How does an antibody grip a surface where greasy side chains, exposed backbone and charged groups lie side by side? It has to cover the first without leaving the others short of partners. That is our problem on RecU, a bacterial Holliday junction resolvase.

Here is the target: MTVWKSHGLRGDALESLLLKTHDYYRSKQLARIDKIHVPVKVVELDERGMITKAYFEKKSTIDFQGVIQGVGVAFEAKETHQKNLPLYNIHEHQVEFMRDIDAQGGLTFIIVHFKFNDTYFLIPYEVVRDYYYGKTRKSIPYSAMNAQYKIELTAMGVLNYLPALNNYVREKMKEQKK

And here is our starting antibody Fv: VH: QVQLQESGPGLVKPSETLSLTCTVSGFILKYSMLHWVRQAPGKGLEWLGVIDFGGLTYYNTPFTSRLTISVDTSKNQFSLKLSSVTAADTAVYYCARNFYIGLAHWGQGTLVTVSS VL: EIVLTQSPDFQSVTPKEKVTITCRASQSIDSYLHWYQQKPDQSPKLLIKHAEELQSGIPSRFSGSGSGTDFTLTINSLEAEDAATYYCQQLTPLPFTFGQGTKLEIK

Here is the predicted structure of the unmutated complex.
Amino acid sequence: MTVWKSHGLRGDALESLLLKTHDYYRSKQLARIDKIHVPVKVVELDERGMITKAYFEKKSTIDFQGVIQGVGVAFEAKETHQKNLPLYNIHEHQVEFMRDIDAQGGLTFIIVHFKFNDTYFLIPYEVVRDYYYGKTRKSIPYSAMNAQYKIELTAMGVLNYLPALNNYVREKMKEQKK
Amino acid sequence: QVQLQESGPGLVKPSETLSLTCTVSGFILKYSMLHWVRQAPGKGLEWLGVIDFGGLTYYNTPFTSRLTISVDTSKNQFSLKLSSVTAADTAVYYCARNFYIGLAHWGQGTLVTVSS
Amino acid sequence: EIVLTQSPDFQSVTPKEKVTITCRASQSIDSYLHWYQQKPDQSPKLLIKHAEELQSGIPSRFSGSGSGTDFTLTINSLEAEDAATYYCQQLTPLPFTFGQGTKLEIK
């Protein structure tokens, strides 16, 4: 017996966890985070008018934006089956948007799901920037993940990234002192 | 150089709408998180609301029915409207910029008096 | 909503002395507490962010400490220019709130 839909469900699982998490944070008045929908270009329809092929527009902004604990945030959600996050899955316009947010004192990052061992991390913008523009590697390896940014999935199904975010804020404060 | 400058009428009649503009320079308004804060004469600071870089707003509870915060990126302007004002709304009004955490940059403030 | 209570409301102080101002939150706000200084007829000025991080350009005689519900702003050797009103602010749950202020005057 083959589990056919496990891969497709895994592809949507992180977004679903984040949407549920953001509903929880909103109920506690901790955050207002919205999913920014990417415009879809329809390429093919069948004879009934059902969409059979479509593309996401590459000019979209980052996936999630809002306010959490008094901090303006913008972040991408990425999943990978590998022990690394391939850079070809990160587009330059996304990194440029992150740069612009960072320059204005917003907090920007990637939340990654490593499916091979079912772990979740926050990747700070600085790490994304350094790998993307450094051109020395084609991916951000799992070994580059910082334990202080590990995200735990709670028993209630909340992907509780607040502790990781708090740590990132603290590191940002140290950098601004210099 | 980051600058914020509040402007608007110094006198507003009761029951009318108070309208203020914060003109900004030295940073990009579109991707900024901005607050309005006021201070009644001789009193403490009172947080009014925030708008994030995506245009989402959150208002302090007493003001949710009267306060509108908006941004016009083409004019580099950040605005406040407070409807149905009373003498209790007499205050110095500040715009302020959130940078990572904390209100790092403030305008000079503008006094608005609500009087007949 | 988080109520921030400062103590004292007012203090008359002597130059070069150590001054301590407290801020107590009605419930835990972790370390998301910030301190501002406001001199007469001036805008507030950010002193301390995230409970203990000194803002760029602020003299080292200022320091902050605390977490959870109890926070302290300390001026280790008061100077005459430090006469001002000091406010704490929390940025954890919405709505964001300020303490009522602590006024320091020079004797």
């Amino acid at each position: 017996m083959t589990v056919w839909k496990s891969h497709g469900l895994r592809g949507d699982a992180l977004e679903s966890l984040l949407l549920k998490t953001h509903d929880y944070y909103r109920s506690k008045q901790l955050a207002r985070i919205d999913k920014i929908h990417v415009p879809v270009k329809v390429v093919e329809l069948d004879e009934r008018g059902m969409i059979t092929k479509a593309y996401f527009e590459k000019k979209s902004t980052i996936d999630f934006q809002g306010v959490i604990q008094g901090v303006g945030v913008a972040f991408e959600a990425k999943e990978t089956h590998q022990k690394n996050l391939p850079l070809y899955n990160i587009h330059e316009h996304q990194v440029e948007f992150m740069r612009d947010i960072d320059a204005q004192g917003g907090l920007t990052f990637i939340i990654v799901h490593f499916k091979f061992n079912d772990t979740y991390f926050l990747i700070p913008y600085e790490v994304v920037r350094d790998y993307y523009y450094g051109k020395t590697r084609k991916s951000i390896p799992y070994s580059a993940m910082n334990a202080q940014y590990k995200i735990e999935l709670t028993a209630m199904g909340v992907l509780n990234y607040l502790p990781a975010l708090n740590n990132y804020v603290r590191e940002k404060m140290k950098e601004q002192k210099k | 150089q980051v600058q914020l400058q509040e402007s608007g009428p110094g006198l507003v009649k009761p029951s009318e709408t108070l309208s203020l503009t914060c003109t900004v320079s030295g940073f990009i308004l579109k991707y900024s998180m901005l607050h309005w804060v006021r201070q009644a004469p001789g009193k403490g600071l009172e947080w009014l609301g925030v708008i994030d870089f995506g245009g989402l707003t959150y208002y302090n509870t007493p003001f949710t029915s009267r306060l509108t915060i908006s941004v016009d990126t083409s004019k580099n302007q950040f605005s406040l409207k407070l409807s149905s004002v009373t003498a209790a709304d007499t205050a110095v009004y500040y715009c302020a910029r959130n940078f990572y955490i904390g209100l790092a940059h403030w305008g000079q403030g503008t006094l608005v008096t609500v009087s007949s | 909503e988080i109520v921030l209570t400062q103590s004292p409301d007012f203090q008359s102080v002597t130059p070069k002395e150590k001054v301590t101002i407290t801020c107590r939150a009605s419930q835990s706000i972790d370390s998301y507490l910030h301190w501002y200084q406001q001199k007469p007829d001036q805008s507030p000025k950010l002193l301390i962010k995230h409970a203990e991080e000194l803002q760029s350009g602020i003299p080292s005689r200022f320091s902050g400490s605390g977490s959870g519900t109890d926070f302290t702003l300390t001026i280790n050797s008061l100077e005459a220019e430090d006469a001002a009103t000091y406010y704490c602010q929390q940025l954890t749950p919405l709505p964001f709130t300020f303490g009522q202020g602590t006024k320091l005057e020079i004797k």

Numbering runs sequentially along each chain, and I call the antibody's residues heavy or light. Every structure and binding effect I describe is computed, not measured.

## Candidate 1: heavy 98 and 99

We begin in CDR-H3 with heavy N98->R and F99->T. The asparagine grazes target G70 and Q104, and the phenylalanine rests against target Q104 and G105. In our computational screen, the pair is predicted to weaken binding, so the start remains the running best.

The variant cannot be placed reliably on the target, so we have no contacts to explain the result.

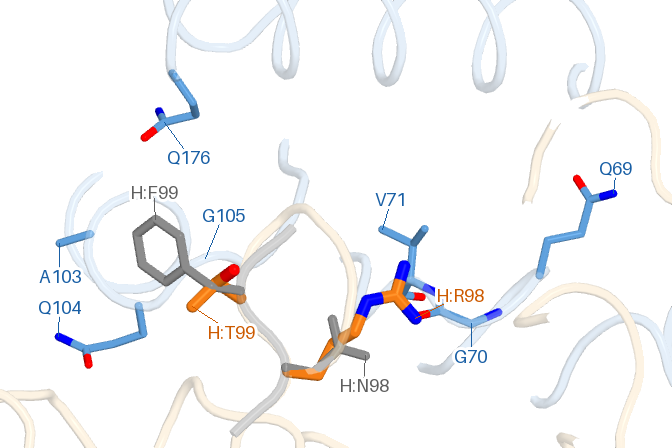
Heavy N98->R and F99->T are overlaid on the earlier pose near target G70, Q104 and G105, with old side chains gray, new ones orange and target residues blue. In every panel, a dashed line is a polar contact in that particular model; the text counts only contacts that most of the models share.

## Candidate 2: light 92 and 93

In CDR-L3, we try light T92->F and P93->L. The threonine only brushes target L30, Q69 and G70, and the proline target Q29 and L30. In summary, the prediction is a large improvement, and we keep both.

Both new side chains lie against target L30, and the ring also meets target Q69. Light D30 gains a salt bridge to target R170, while light L91 loses its backbone hydrogen bond to target G70. Burying the target's leucine plausibly pays, though we cannot divide the credit.

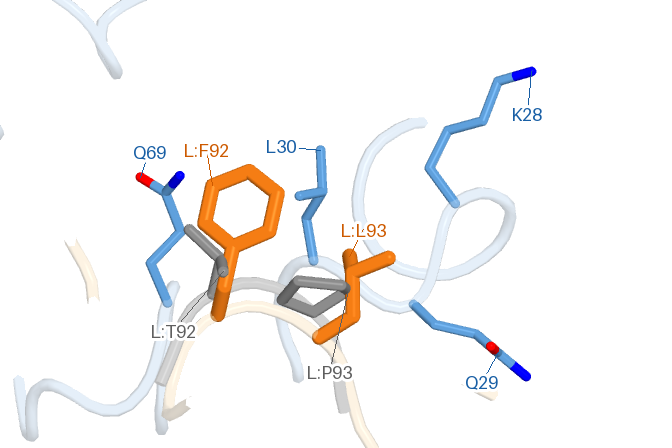
Light T92->F and P93->L appear beside target Q29, L30 and Q69.

## Candidate 3: heavy 100 and light 53

Now take heavy Y100->R in CDR-H3 and light E53->F in CDR-L2. The tyrosine hydrogen-bonds to target D102 and G105, and the glutamate touches target M173 and pairs with K177. According to the prediction, this variant binds better than the running best, which it replaces.

The arginine forms a salt bridge with target D102 but sits near the like charge of K172. The phenylalanine gives up the glutamate's salt bridge and covers target M173 and K174. A ring may suit those long, partly greasy side chains, but either substitution could be responsible.

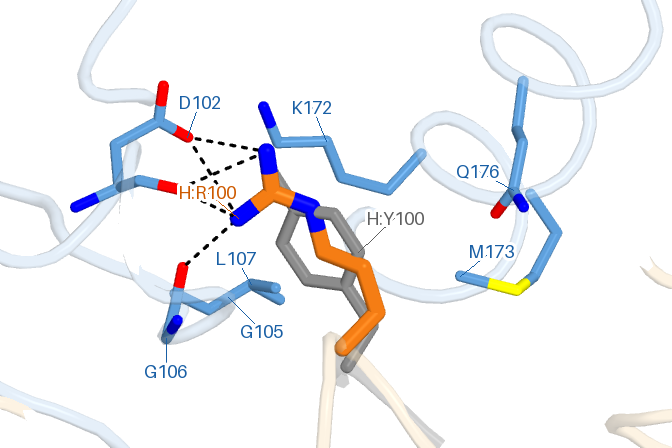
Heavy Y100->R is shown among target D102, G105, K172 and M173.

## Candidate 4: heavy 31 and 57

Next come heavy Y31->S and T57->L. The CDR-H1 tyrosine lies across target F97, D100, I101 and Q104, while the CDR-H2 threonine has no lasting contact. Per the model, the pair probably lowers affinity a great deal, and we keep neither.

The serine just skims target Q104, and the leucine finds no steady partner. Contacts with target V71 and Q29 also lapse elsewhere. Uncovering the helix beneath the ring is the likelier cause, though it is not tested alone.

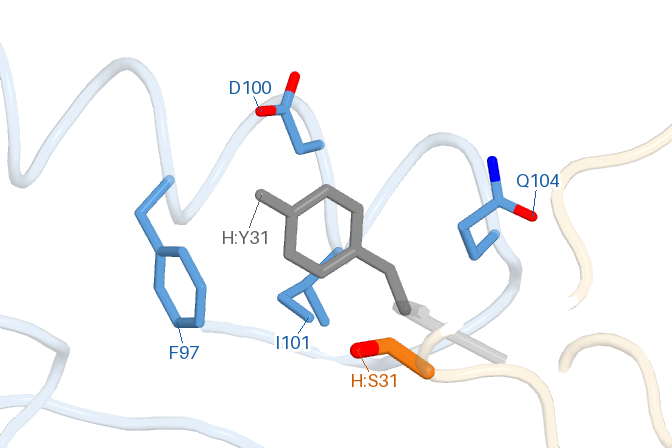
Heavy Y31->S faces target F97, D100, I101 and Q104.

## Candidate 5: light 92 and 94

Consider light F92->E and L94->S. The ring covers target L30 and Q69, and the leucine shares a backbone hydrogen bond with target Q29. Predicted affinity after these substitutions is sharply reduced, so the running best stands.

The glutamate hydrogen-bonds to target Q69 but leaves L30, and the serine loses hold of the target. A few contacts form elsewhere, yet they apparently cannot replace the hydrophobic cover and the backbone bond.

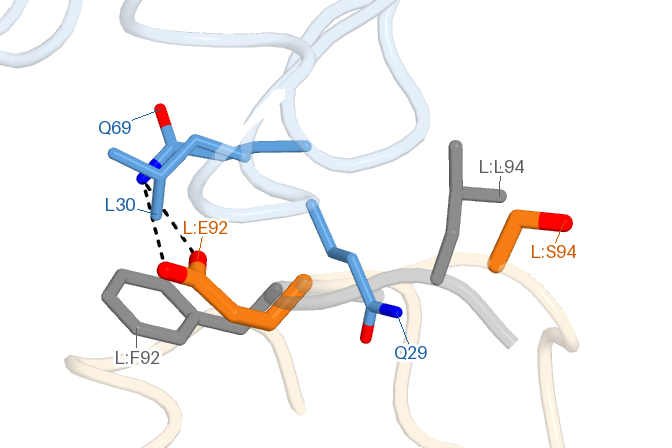
Light F92->E and L94->S are drawn with target Q29, L30 and Q69.

## Candidate 6: heavy 32

Heavy S32->H changes a CDR-H1 residue that hardly reaches target Q104. With it applied, binding is expected to be reduced, so the serine stays.

The histidine makes no better contact, and heavy I28 and Y31 no longer nestle against target Q104, although heavy R97 gains a bond to its backbone. The extra bulk probably disturbs the loop's fit.

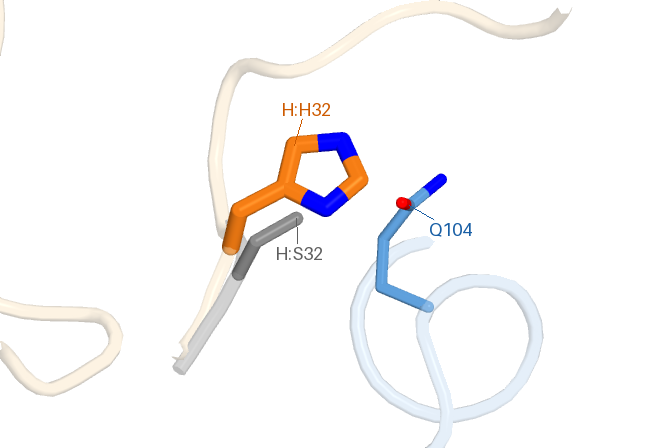
Heavy S32->H sits near target Q104.

## Candidate 7: heavy 27 and light 53

Here we pair heavy F27->S with light F53->M. The heavy ring, in CDR-H1, only grazes target Q104, while the light ring spans target M173 and K174. Our screen predicts that the pair weakens binding, and we set it aside.

The methionine retains only target M173. Hydrogen bonds from heavy I28 to target Q104 and from light K49 to target Q176 also go. Less cover on the helix, a loosened CDR-H1, or both could explain this.

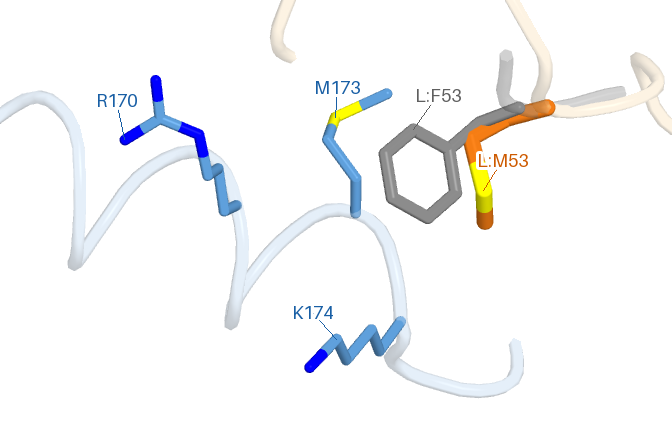
Light F53->M is shown against target R170, M173 and K174.

## Candidate 8: heavy 58 and 100

Heavy Y58->I in CDR-H2 comes with the reversal heavy R100->Y. The outgoing tyrosine scarcely meets target R32, and the arginine pairs with target D102, close to K172. The computed verdict is a large improvement, and both go forward.

The isoleucine settles against target R32 and V67, although heavy L56 loses target D34. The restored tyrosine hydrogen-bonds to target D102 and lies along G105, G106, L107 and K172. A snugger branched side chain and relief of charge repulsion may both contribute.

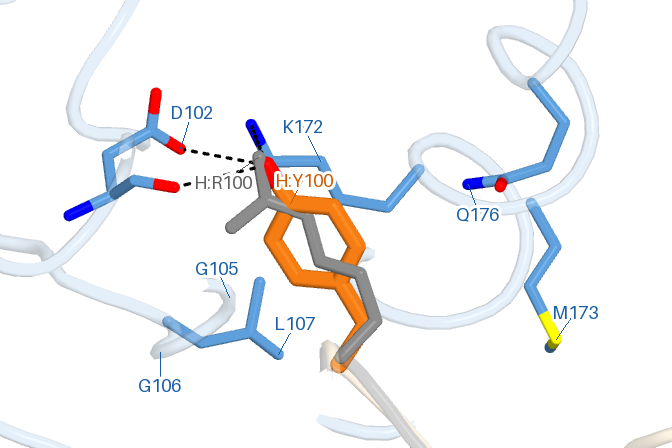
Heavy R100->Y appears among target D102, G105, L107 and K172.

## Candidate 9: light 91

Light L91->T replaces a CDR-L3 leucine that rests on target G70. According to the prediction, this variant binds better than the running best and takes its place.

The threonine keeps that contact and adds a hydrogen bond to the backbone of target Q69. Light F92 and heavy R97 gain bonds to target Q69 and Q104, respectively. Here one substitution earns the credit, probably because a small polar residue suits the exposed backbone of this loop.

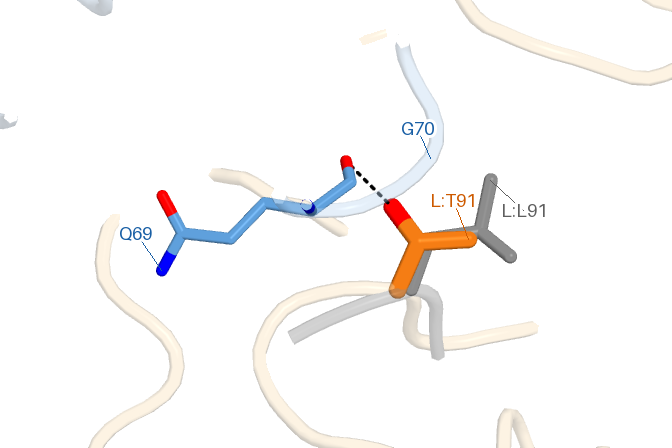
Light L91->T lies beside target Q69 and G70.

## Candidate 10: heavy 53 and light 32

What about heavy F53->W and light Y32->W? The CDR-H2 phenylalanine contacts target Q65, G72, V73, A74 and I101, and the CDR-L1 tyrosine hydrogen-bonds to target Q69 and N166. Per the model, the pair probably leaves affinity about the same, so we adopt neither.

Heavy W53 hydrogen-bonds to target Q65 and reaches G106. Light W32 adds target V71 and V169 but loses the bond to N166. The larger rings seem to trade some interactions for others.

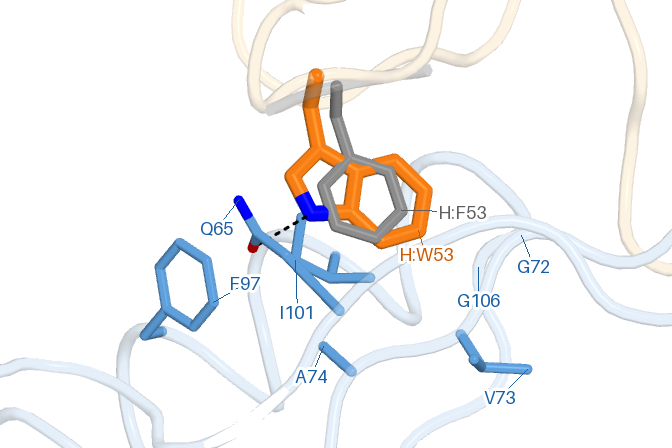
Heavy F53->W is drawn with target Q65, V73, I101 and G106.

## Candidate 11: heavy 100 and light 49

We turn to heavy Y100->N and, in the framework, light K49->T. The tyrosine bonds to target D102, G105 and K172, and the lysine touches target M173 and bonds to Q176. Modelled affinity afterward is essentially unchanged, and the running best stays.

The asparagine loses target D102 but keeps the backbone bond to G105, touches M173 and bonds to Q176. The threonine makes little contact. Perhaps the backbone bond matters more than the ring, or the two substitutions offset each other.

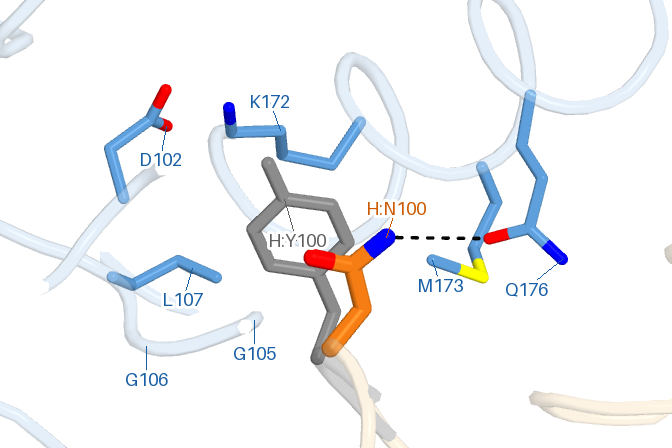
Heavy Y100->N is shown with target D102, G105, M173 and Q176.

## Candidate 12: light 94

Light L94->P alters the CDR-L3 residue whose backbone bonds to that of target Q29. With proline in place, predicted binding is reduced, so we keep the leucine.

The bond disappears, leaving only a glancing contact. Proline has no amide hydrogen and restricts the backbone's shape, and either property could break that pairing.

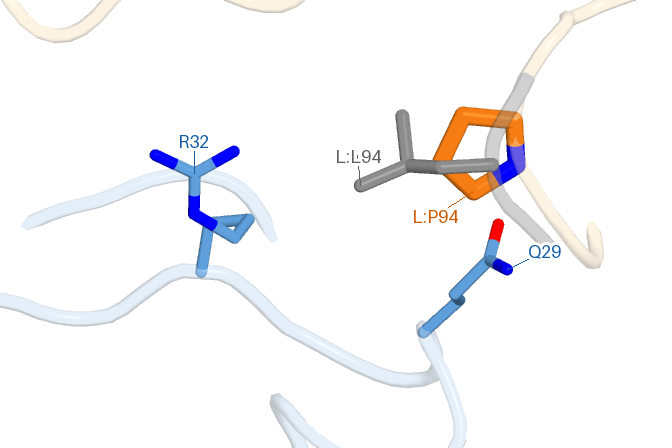
Light L94->P appears near target Q29 and R32.

## Candidate 13: light 53 and 93

Now we try light F53->I and L93->D. At this point the ring spans target R170, M173 and K174, and the leucine covers target Q29 and L30. In our screen, the pair is predicted to weaken binding, and neither is kept.

The isoleucine holds only target M173, and the aspartate only target Q29. Light E52 also loses its salt bridge to target R170. Both positions give up nonpolar contact, which is the likely cost.

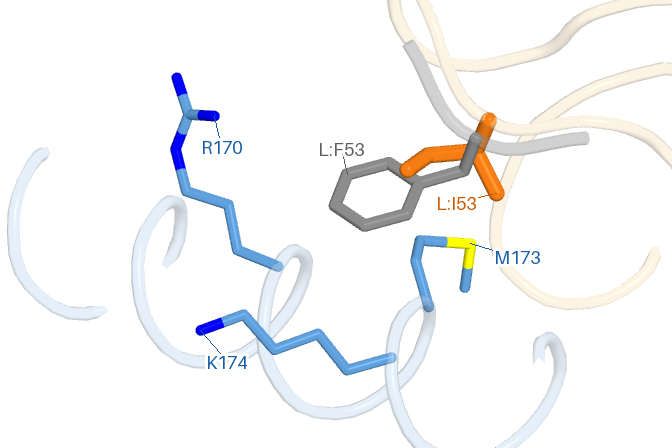
Light F53->I faces target R170, M173 and K174.

## Candidate 14: heavy 101 and light 49

Take heavy I101->T with light K49->S. The CDR-H3 isoleucine touches target V71, V169 and M173, and the lysine meets target M173 and Q176. In summary, the change is predicted to be neutral, and the running best stands.

The threonine retains target V169 and M173, while the serine hardly reaches the target. Threonine's similar branching may preserve enough of the fit, and the lysine again looks dispensable.

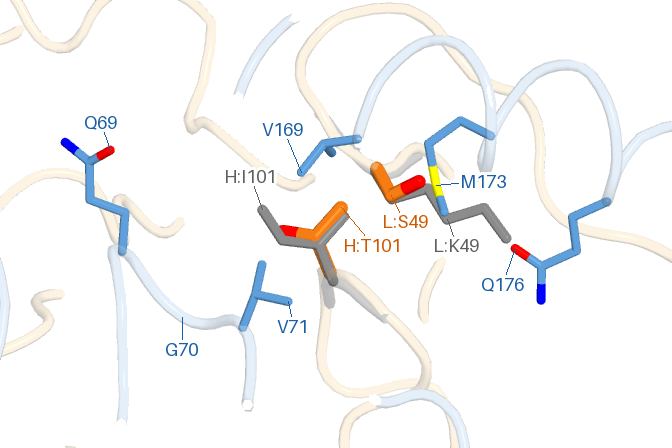
Heavy I101->T and light K49->S are drawn with target V71, V169, M173 and Q176.

## What this surface asks for

The best design overall is candidate 9: VH: QVQLQESGPGLVKPSETLSLTCTVSGFILKYSMLHWVRQAPGKGLEWLGVIDFGGLTIYNTPFTSRLTISVDTSKNQFSLKLSSVTAADTAVYYCARNFYIGLAHWGQGTLVTVSS VL: EIVLTQSPDFQSVTPKEKVTITCRASQSIDSYLHWYQQKPDQSPKLLIKHAEFLQSGIPSRFSGSGSGTDFTLTINSLEAEDAATYYCQQTFLLPFTFGQGTKLEIK

It carries heavy Y58->I and light E53->F, L91->T, T92->F and P93->L. It is predicted to bind far better than the start, and its interface is modelled with confidence.

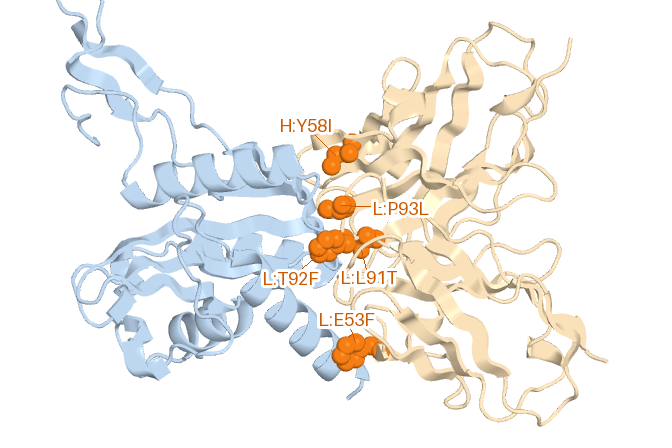
The whole complex shows the target in pale blue, the antibody in pale orange and side chains that differ from the start as orange spheres.

So what should you take away? The predictions favor hydrophobic cover: light F92 and L93 over target L30, an aromatic light 53 along target M173 and K174, and heavy I58 against target R32 and V67. They also favor rings at heavy 31 and 53, around target I101. Most of this evidence comes from paired substitutions, so individual credit is tentative.

Where the target exposes backbone, they favor hydrogen-bond partners: a small polar light T91 at target Q69, and the main chains of light 94 and heavy 100 at target Q29 and G105. The side chains at heavy 100, heavy 101 and light 49 appear more forgiving.

They argue against acidic residues over target L30, proline at light 94, extra bulk at heavy 32, and replacing heavy N98 and F99 together with arginine and threonine. And enlarging heavy F53 and light Y32 together to tryptophan brings no predicted gain.